Scientist: The target is a YceI family protein from the Bacteroidota/Chlorobiota group. Its site spans several strands, neighbouring loops and a short helix.

Target sequence: MDKFFLLMLFMVPAIFAPAQDLHITRTGKIVFHAGTSLEDIDAANNEVASVINVKTGEIAFTVLIKSFHFKRALMEEHFNENYMESSKYPKSVFKGFITDIGNVNFSGDGSYKVTAEGDLTIHNITKRITVPAVITVTGGKIAATAGFKVKIADYNIKIPGVVADKISKEADIKIDCRYEQR

Starting nanobody: QVQLVESGGGLVQTGGSLRLSCAASGRTSSILAMGWFRQAPGKEREFVSSIGSSFGSTFYANSVKGRFTISRDNAKNTVYLQMNSLKAEDTAVYYCAANTRSRPYYRNEDSYDYWGQGTQVTVSS

Predicted starting complex, target first:
């Protein structure tokens, strides 16, 4: 057996799957709507940090509350100071899994309906949630999108009575994260 | 290639606590998740809890949520199952399992390719 055959034999088993496990972003997007017919209340955060491990299906988000921006500065001030208490509770965090990550074919382009399950911490209150999501693979790049509702009272967020007509009891949340391989 | 050894089983009264340990050895860097399953007499083996190796994300069966806590000590390659408020229904042989294949479904026993021998937990009144 010549050198050529031996080298190929050793290289073939070592092909290996280099662990291209982690895909990250620090510029993920979250938008929410919490308005009523009396007032539109919309905010956007474009500095969301997120990581996904495509082998384990583990996914995490870190969301700085002060990175949410509103059209009106007074709304943003009330959001941070009165509702979220962002100096005291600066971050929201999600840590969990895409429970059916095995349905996603990362070898080619595609769009896959998946389920994320994990612990969501908002305002220092942690709740277990299950959220439908979509994983999209395009040109080897991964995107995750999801939409879900959060009841404000579930997270002990207190809304003053004088503005209660303007703020929905539920926030509609949309997530759009575009990842780069680490 | 991966060996799993459970310990910590035994006899305990209803309302009591036990902590199970599962020490992993061999090619532990290939482990993507570890979990606990249990089999009561006359029943099929069922999922209890699992933990991912990357971020330590956890799953629990509904029957154990709030009573059982899974945790991991990476330095010892050991996973623990803290079982509190034990009930007669928790009586079973508890098995540690490891997944070394990509894209695991952590609740599905078919995703786990290495298994321990099991440790008996008996909850008496």

Colleague: Every effect on binding here comes from assessing predicted structures, so poses and outcomes alike are computed rather than measured. Numbering runs sequentially along each chain, without an antibody scheme.

The binder's CDR2 lies along the strands, its backbone hydrogen-bonding to target Glu58. CDR3 reaches target Thr56, Phe97 and the helix, and its Arg107 forms a salt bridge with target Glu117.

Scientist: How does p.Phe55Trp with p.Arg103Ser change affinity for the target?

Colleague: The pair is predicted to lower it. In the parent, our best design so far, CDR2's Phe55 rests against target Leu22, Val51, Glu58 and Ile59, while CDR3's Arg103 touches target Ile101. The candidate cannot be placed reliably, and neither mutation can be blamed individually.

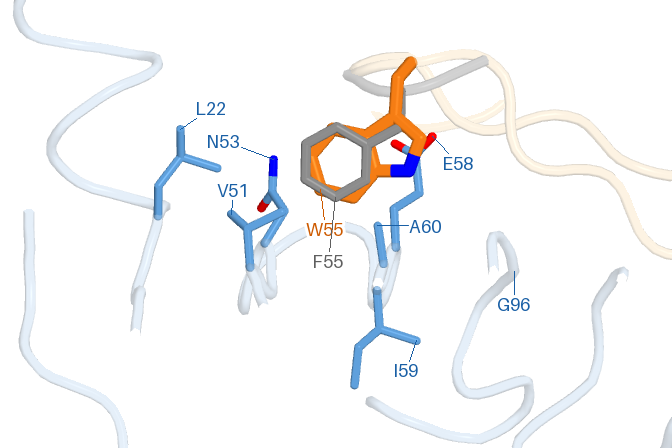
Binder p.Phe55Trp, with the old side chain gray, the new one orange, and target residues including Leu22, Val51 and Ile59 blue. Each close-up shows one of several predicted models, with close polar atoms joined by dashes; only those that persist from model to model count as bonds in the text.

Scientist: Tell me whether p.Tyr105Asn leaves the nanobody binding better or worse than the parent.

Colleague: Better, by prediction, so it becomes the parent. This CDR3 residue still touches target Asp100 and Gly102 and bonds to Asn103, but its hydrogen bond to the target backbone moves from Asn103 to Gly102. Binder Pro104 gains a backbone bond with target Gly102, and binder Tyr106 gains contact with target Thr99, suggesting the loop settles closer.

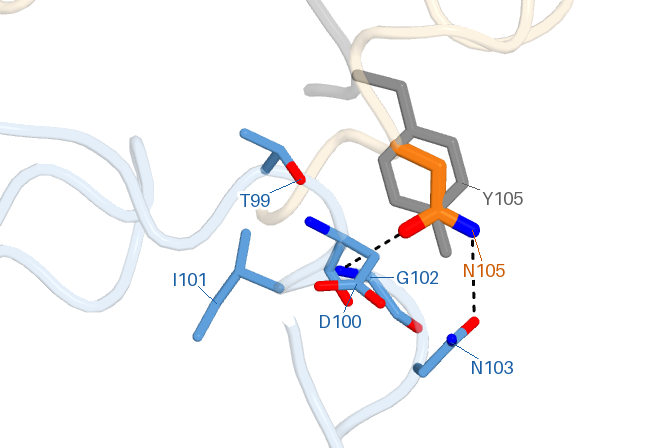
Binder p.Tyr105Asn beside target Asp100, Gly102 and Asn103.

Scientist: Does p.Gly52Lys with p.Tyr106Leu weaken the interaction?

Colleague: Yes, the modelled interaction weakens greatly, leaving no dependable pose. CDR2's Gly52 only grazes target Glu58 and Phe97, whereas CDR3's Tyr106 lies against target Thr56, Phe97 and Thr99 and hydrogen-bonds to Thr56's backbone. Lysine may crowd the interface, and leucine lacks the ring and hydroxyl; either could be responsible.

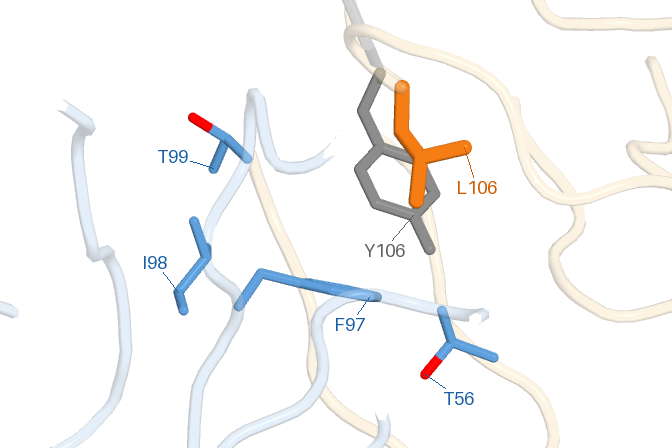
Binder p.Tyr106Leu overlaid on the parent's pose, near target Thr56, Phe97 and Thr99.

Scientist: Can you tell me whether p.Pro104Ile improves or worsens binding?

Colleague: It worsens predicted binding sharply. Isoleucine keeps the backbone bond with target Gly102 but loses proline's contact with target Thr56. Next door, binder Arg103 loses its backbone bond with target Lys55 and its contact with target Phe106. Proline's rigid ring may support this parent's CDR3 shape.

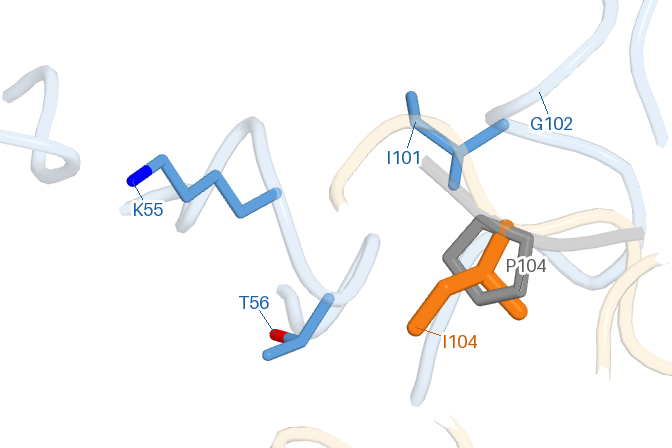
Binder p.Pro104Ile among target Lys55, Thr56, Ile101 and Gly102.

Scientist: How does p.Pro104Val change affinity?

Colleague: It is expected to lower it. Valine merely brushes target Thr99, giving up proline's contacts with target Thr56 and Gly102. Binder Arg103 picks up target Gly102 but again loses its bond with target Lys55, which suggests a shifted loop.

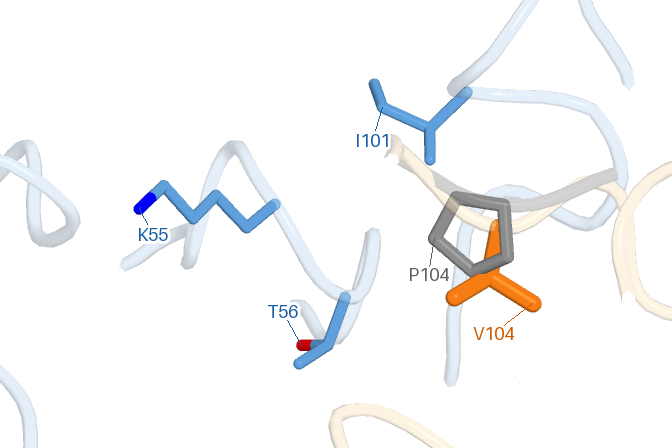
Binder p.Pro104Val near target Lys55, Thr56 and Ile101.

Scientist: Is binding better or worse with p.Phe55Trp alone?

Colleague: Far worse in the prediction, with no trustworthy placement. Phenylalanine fits against the hydrophobic patch of target Leu22, Val51 and Ile59 while its backbone bonds to target Glu58 and Lys95. Tryptophan is probably too bulky to preserve that arrangement.

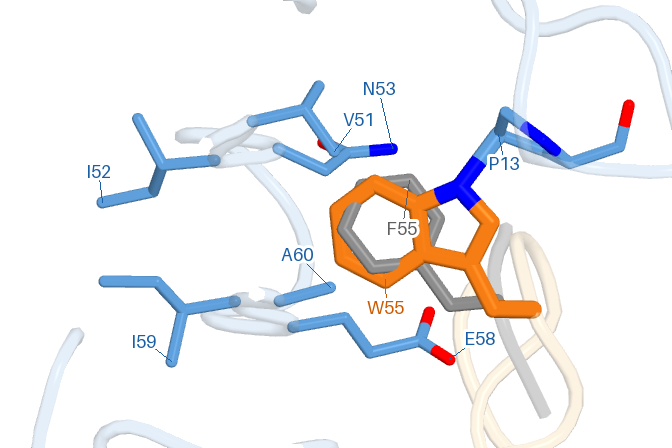
Binder p.Phe55Trp beside target Val51, Glu58 and Ile59.

Scientist: Does p.Ser57Arg with p.Phe59Trp weaken the interaction?

Colleague: Yes, severely, according to the model, which finds no convincing pose. In CDR2, Ser57 nestles against target Glu58, Gly96 and Phe97, hydrogen-bonding to Glu58 and Gly96's backbone. Binder Phe59 covers target Phe97, Thr99 and Glu117. Both replacements add bulk, so crowding is plausible at either position.

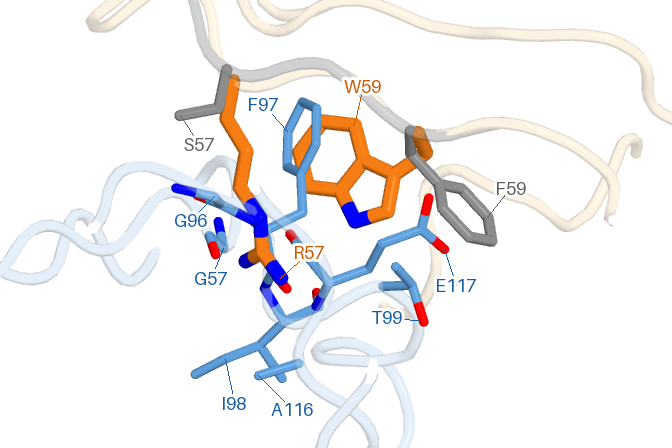
Binder p.Ser57Arg and p.Phe59Trp overlaid on the parent's pose, near target Gly96, Phe97 and Glu117.

Scientist: Does p.Ser54Arg improve or worsen binding?

Colleague: It makes computed binding much worse. CDR2's Ser54 touches and hydrogen-bonds to target Asn53, with its backbone bonded to target Glu58. The candidate's placement is uncertain, but a long, charged arginine seems ill suited to such a short-range polar contact.

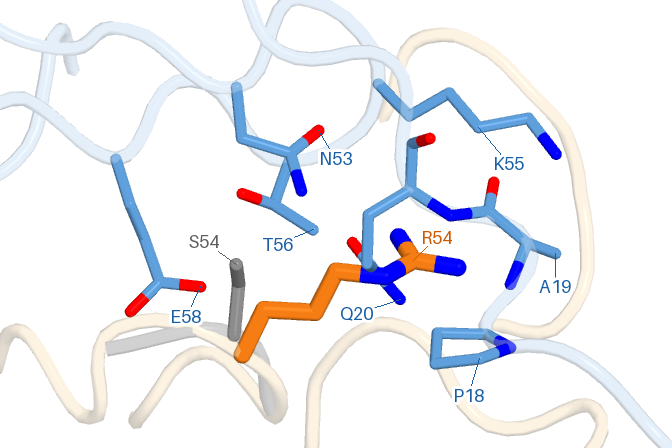
Binder p.Ser54Arg overlaid on the parent's pose, near target Asn53, Lys55 and Glu58.

Scientist: What does p.Tyr106Asn do to affinity?

Colleague: Predicted affinity falls steeply, and no reliable complex emerges. This isolates binder Tyr106. Asparagine can hydrogen-bond, but probably cannot both reach the backbone of target Thr56 and replace the ring's broad contact with target Phe97 and Thr99.

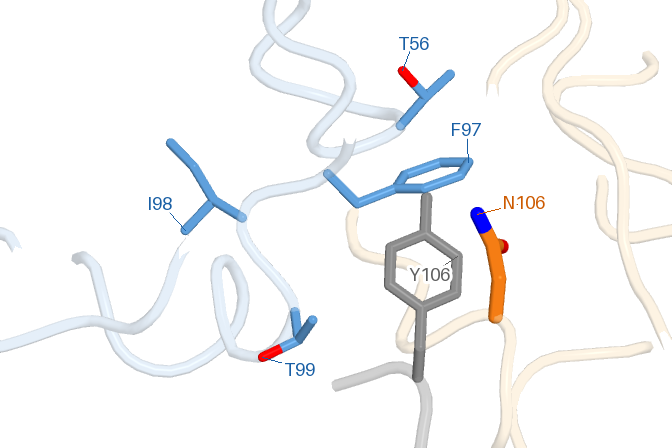
Binder p.Tyr106Asn beside target Thr56, Phe97 and Thr99.

Scientist: Tell me whether p.Leu32Ile leaves binding better or worse.

Colleague: Worse, as modelled. In CDR1, Leu32 touches target Lys55, and isoleucine touches target Thr56 as well. The side chain branches closer to the backbone, but the contacts don't explain the decline.

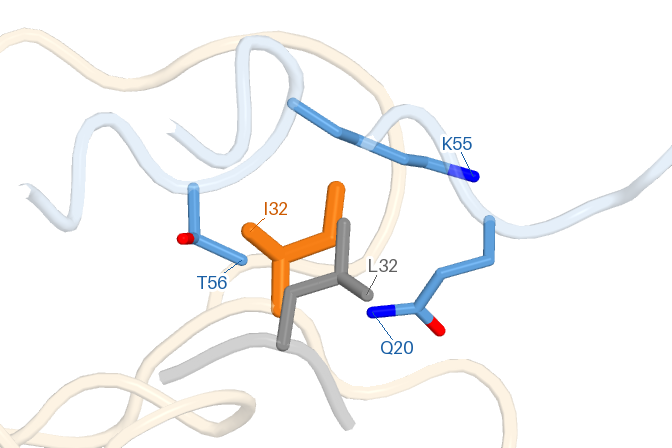
Binder p.Leu32Ile near target Gln20, Lys55 and Thr56.

Scientist: Does p.Gly52Asp weaken the interaction?

Colleague: Yes, a large weakening is predicted, without a credible pose. Binder Gly52 sits just within reach of target Glu58 and Phe97. Aspartate could repel that glutamate, but the lysine-containing candidate also fares badly, so lack of room may be the shared cause.

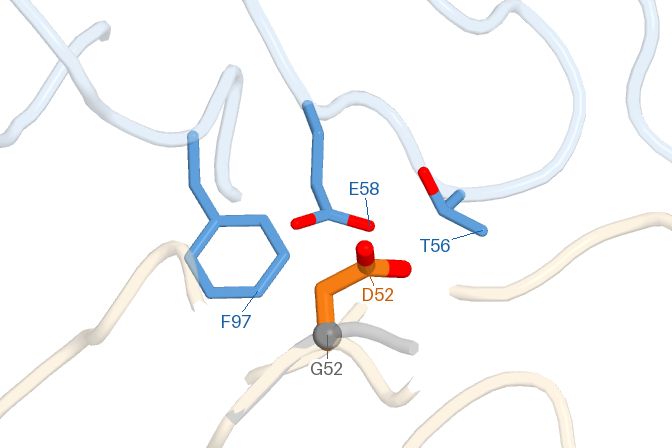
Binder p.Gly52Asp overlaid on the parent's pose, near target Thr56, Glu58 and Phe97.

Scientist: Can you tell me whether p.Ser53Arg improves or worsens binding?

Colleague: It is expected to worsen it. This CDR2 position keeps its backbone bond to target Glu58, but arginine gains no salt bridge, and binder Ser57 loses its side-chain bond to that glutamate. The added side chain seems to disturb the existing network.

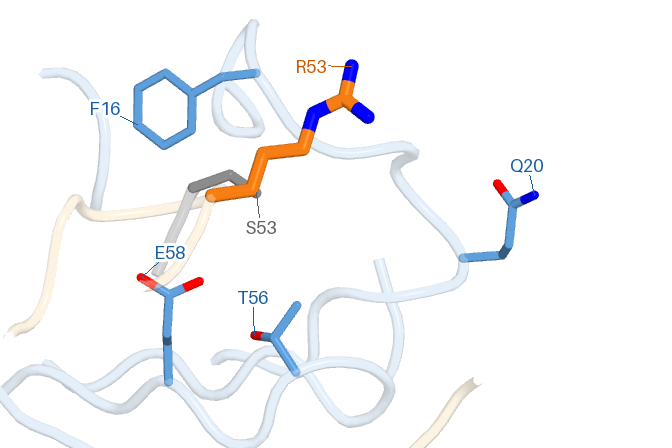
Binder p.Ser53Arg near target Gln20, Thr56 and Glu58.

Scientist: How does p.Phe59Leu change affinity?

Colleague: It raises predicted affinity substantially and is carried forward. Leucine meets the same target residues, Phe97, Thr99 and Glu117. Binder Asn105 and Tyr106 actually lose packing against target Gly102 and Thr99, respectively. A smaller hydrophobic side chain may fit more comfortably, though the contacts alone don't explain the gain.

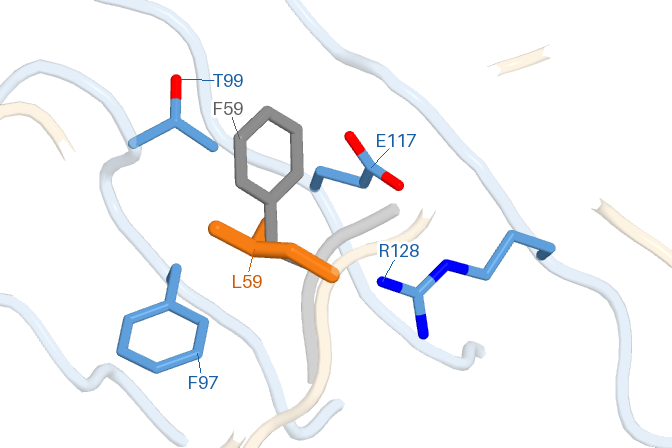
Binder p.Phe59Leu beside target Phe97, Thr99 and Glu117.

Scientist: Is binding better or worse with p.Phe55Leu and p.Asn105Tyr together?

Colleague: Better, the model predicts, and both enter the parent. Binder Leu55 keeps the backbone bonds and the packing against target Val51, Glu58 and Ile59, shedding packing against Leu22, Ala60 and Lys95. The restored binder Tyr105 adds packing against target Gly102 and hydrogen bonds to target Asn103. Neither mutation earns separate credit, especially as asparagine is preferred at 105 in the starting background.

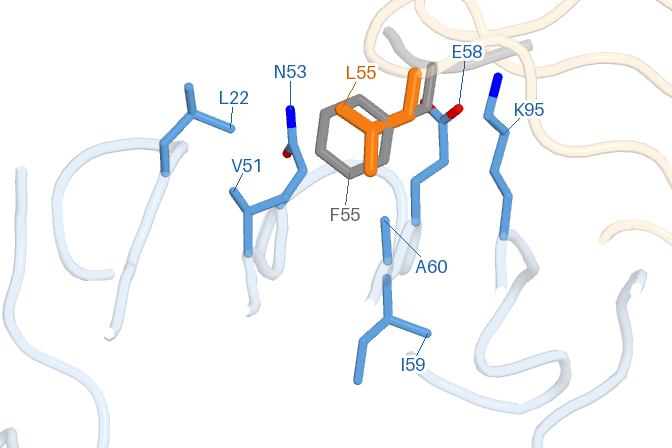
Binder p.Phe55Leu among target Leu22, Val51, Glu58 and Ile59.

Scientist: Does p.Leu59Arg weaken the interaction?

Colleague: Yes, the computed interaction is far weaker. Arginine still touches target Phe97 and Thr99 and even forms a salt bridge with Glu117. Binder Ser53 and Pro104 gain contacts, but binder Tyr60 loses target Arg128, and binder Ser102 and Arg103 lose contacts with target Lys55. The charge pair apparently cannot repay those losses and the cost of stripping water from arginine.

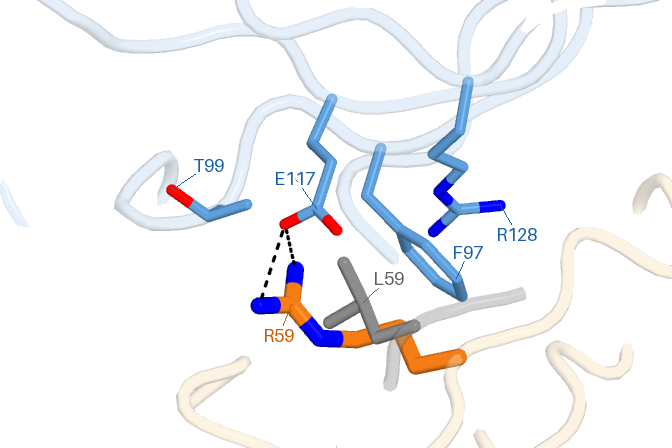
Binder p.Leu59Arg beside target Phe97, Glu117 and Arg128.

Scientist: Does p.Leu55Trp with p.Ser57Lys improve or worsen binding?

Colleague: It worsens predicted binding greatly, leaving the pose unresolved. Tryptophan may again overfill the patch at target Val51 and Ile59, while lysine removes the small hydroxyl that bonds to target Glu58 and Gly96. Their effects cannot be separated here.

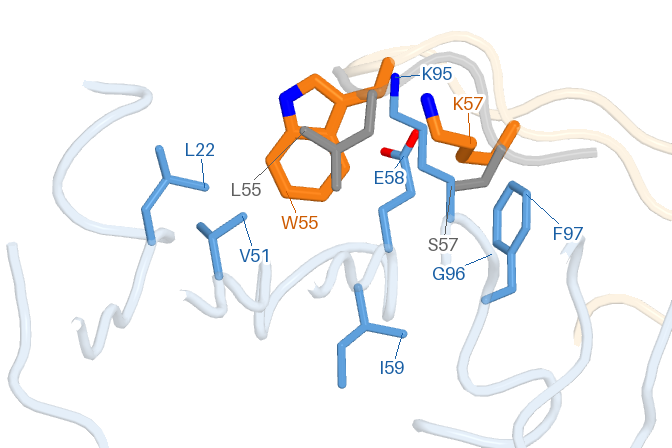
Binder p.Leu55Trp and p.Ser57Lys near target Val51, Glu58 and Gly96.

Scientist: How does p.Ser54Asn with p.Pro104Thr change affinity?

Colleague: It is expected to lower it a great deal. Binder Asn54 retains hydrogen bonds to target Asn53 and Glu58 but loses serine's packing against Asn53. Binder Thr104, like proline in this parent, only skims the target. Binder Arg103, however, loses contacts with target Lys55, Ile101 and Val104. Either loop could account for the drop.

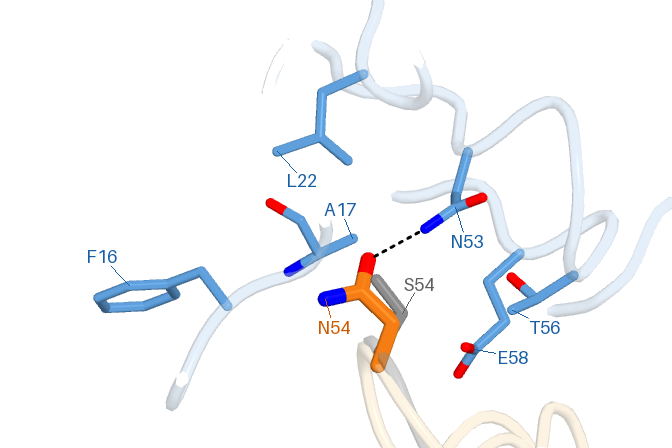
Binder p.Ser54Asn beside target Asn53, Thr56 and Glu58.

Scientist: Tell me whether p.Asn99Ile with p.Pro104Ile leaves binding better or worse.

Colleague: Better, by prediction, and both are kept. CDR3's position 99 has no persistent target contact before or after. Binder Ile104 replaces proline's glancing contacts with backbone bonds to target Ile101 and Gly102. Binder Ser53, Tyr105 and Tyr106 gain contacts with target Glu58, Asn103 and Thr99, respectively, while binder Ser102 and Arg103 let go of target Lys55. Since p.Pro104Ile alone does badly in an earlier parent, its effect seems to depend on context, perhaps binder Ile99 or the intervening mutations.

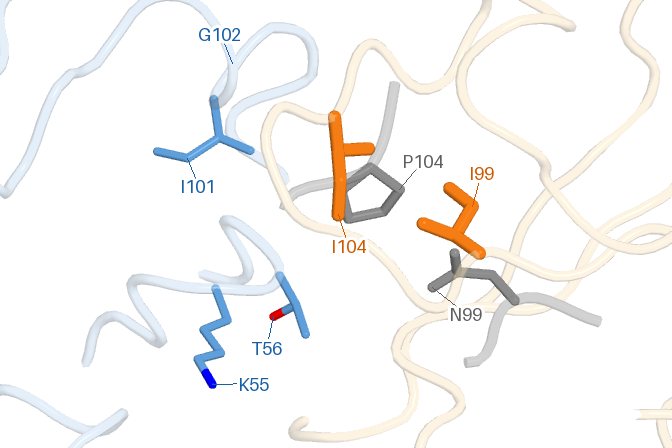
Binder p.Pro104Ile and p.Asn99Ile with target Lys55, Thr56, Ile101 and Gly102.

Scientist: Which design is best overall?

Colleague: That candidate, which has a confidently modelled interface and is predicted to bind far better than the start. It carries p.Phe55Leu, p.Phe59Leu, p.Asn99Ile and p.Pro104Ile, with position 105 back to tyrosine.

Final sequence: QVQLVESGGGLVQTGGSLRLSCAASGRTSSILAMGWFRQAPGKEREFVSSIGSSLGSTLYANSVKGRFTISRDNAKNTVYLQMNSLKAEDTAVYYCAAITRSRIYYRNEDSYDYWGQGTQVTVSS

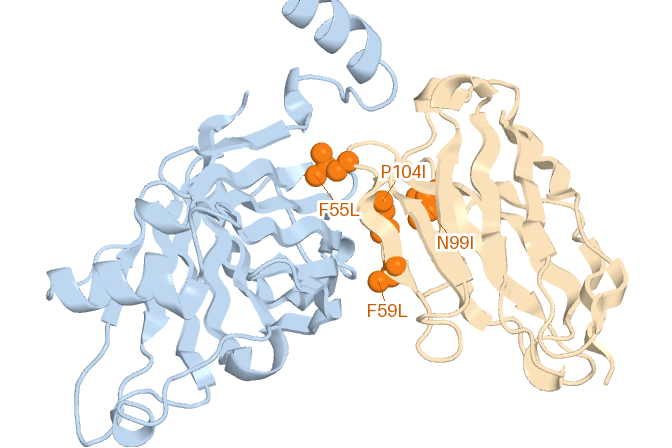
The whole final complex, with the target pale blue, the binder pale orange and side chains that differ from the start as orange spheres.

Scientist: What does this target want from a binder?

Colleague: The predictions favor a compact CDR2 whose backbone bonds to target Glu58, with glycine at binder position 52 and serines at 53, 54 and 57. They favor moderately sized hydrophobic side chains at binder 55, against target Val51 and Ile59, and at binder 59, against target Phe97 and Thr99. Leucine serves at both, though its benefit is isolated only at 59.

In CDR3, they favor keeping Tyr106 for its ring and hydroxyl, and the best design retains Arg107 opposite target Glu117. Binder 105 can hydrogen-bond to the target helix as either tyrosine or asparagine, while isoleucine at binder 104 is supported only alongside Ile99 in the final background.

They disfavor tryptophan at binder 55, aspartate at 52 and arginine at 53, 54 or 59. Long, positive side chains at 57 also look unfavorable, although they appear only in paired mutations. Even beside the target's glutamates, close fit seems to matter more than added charge.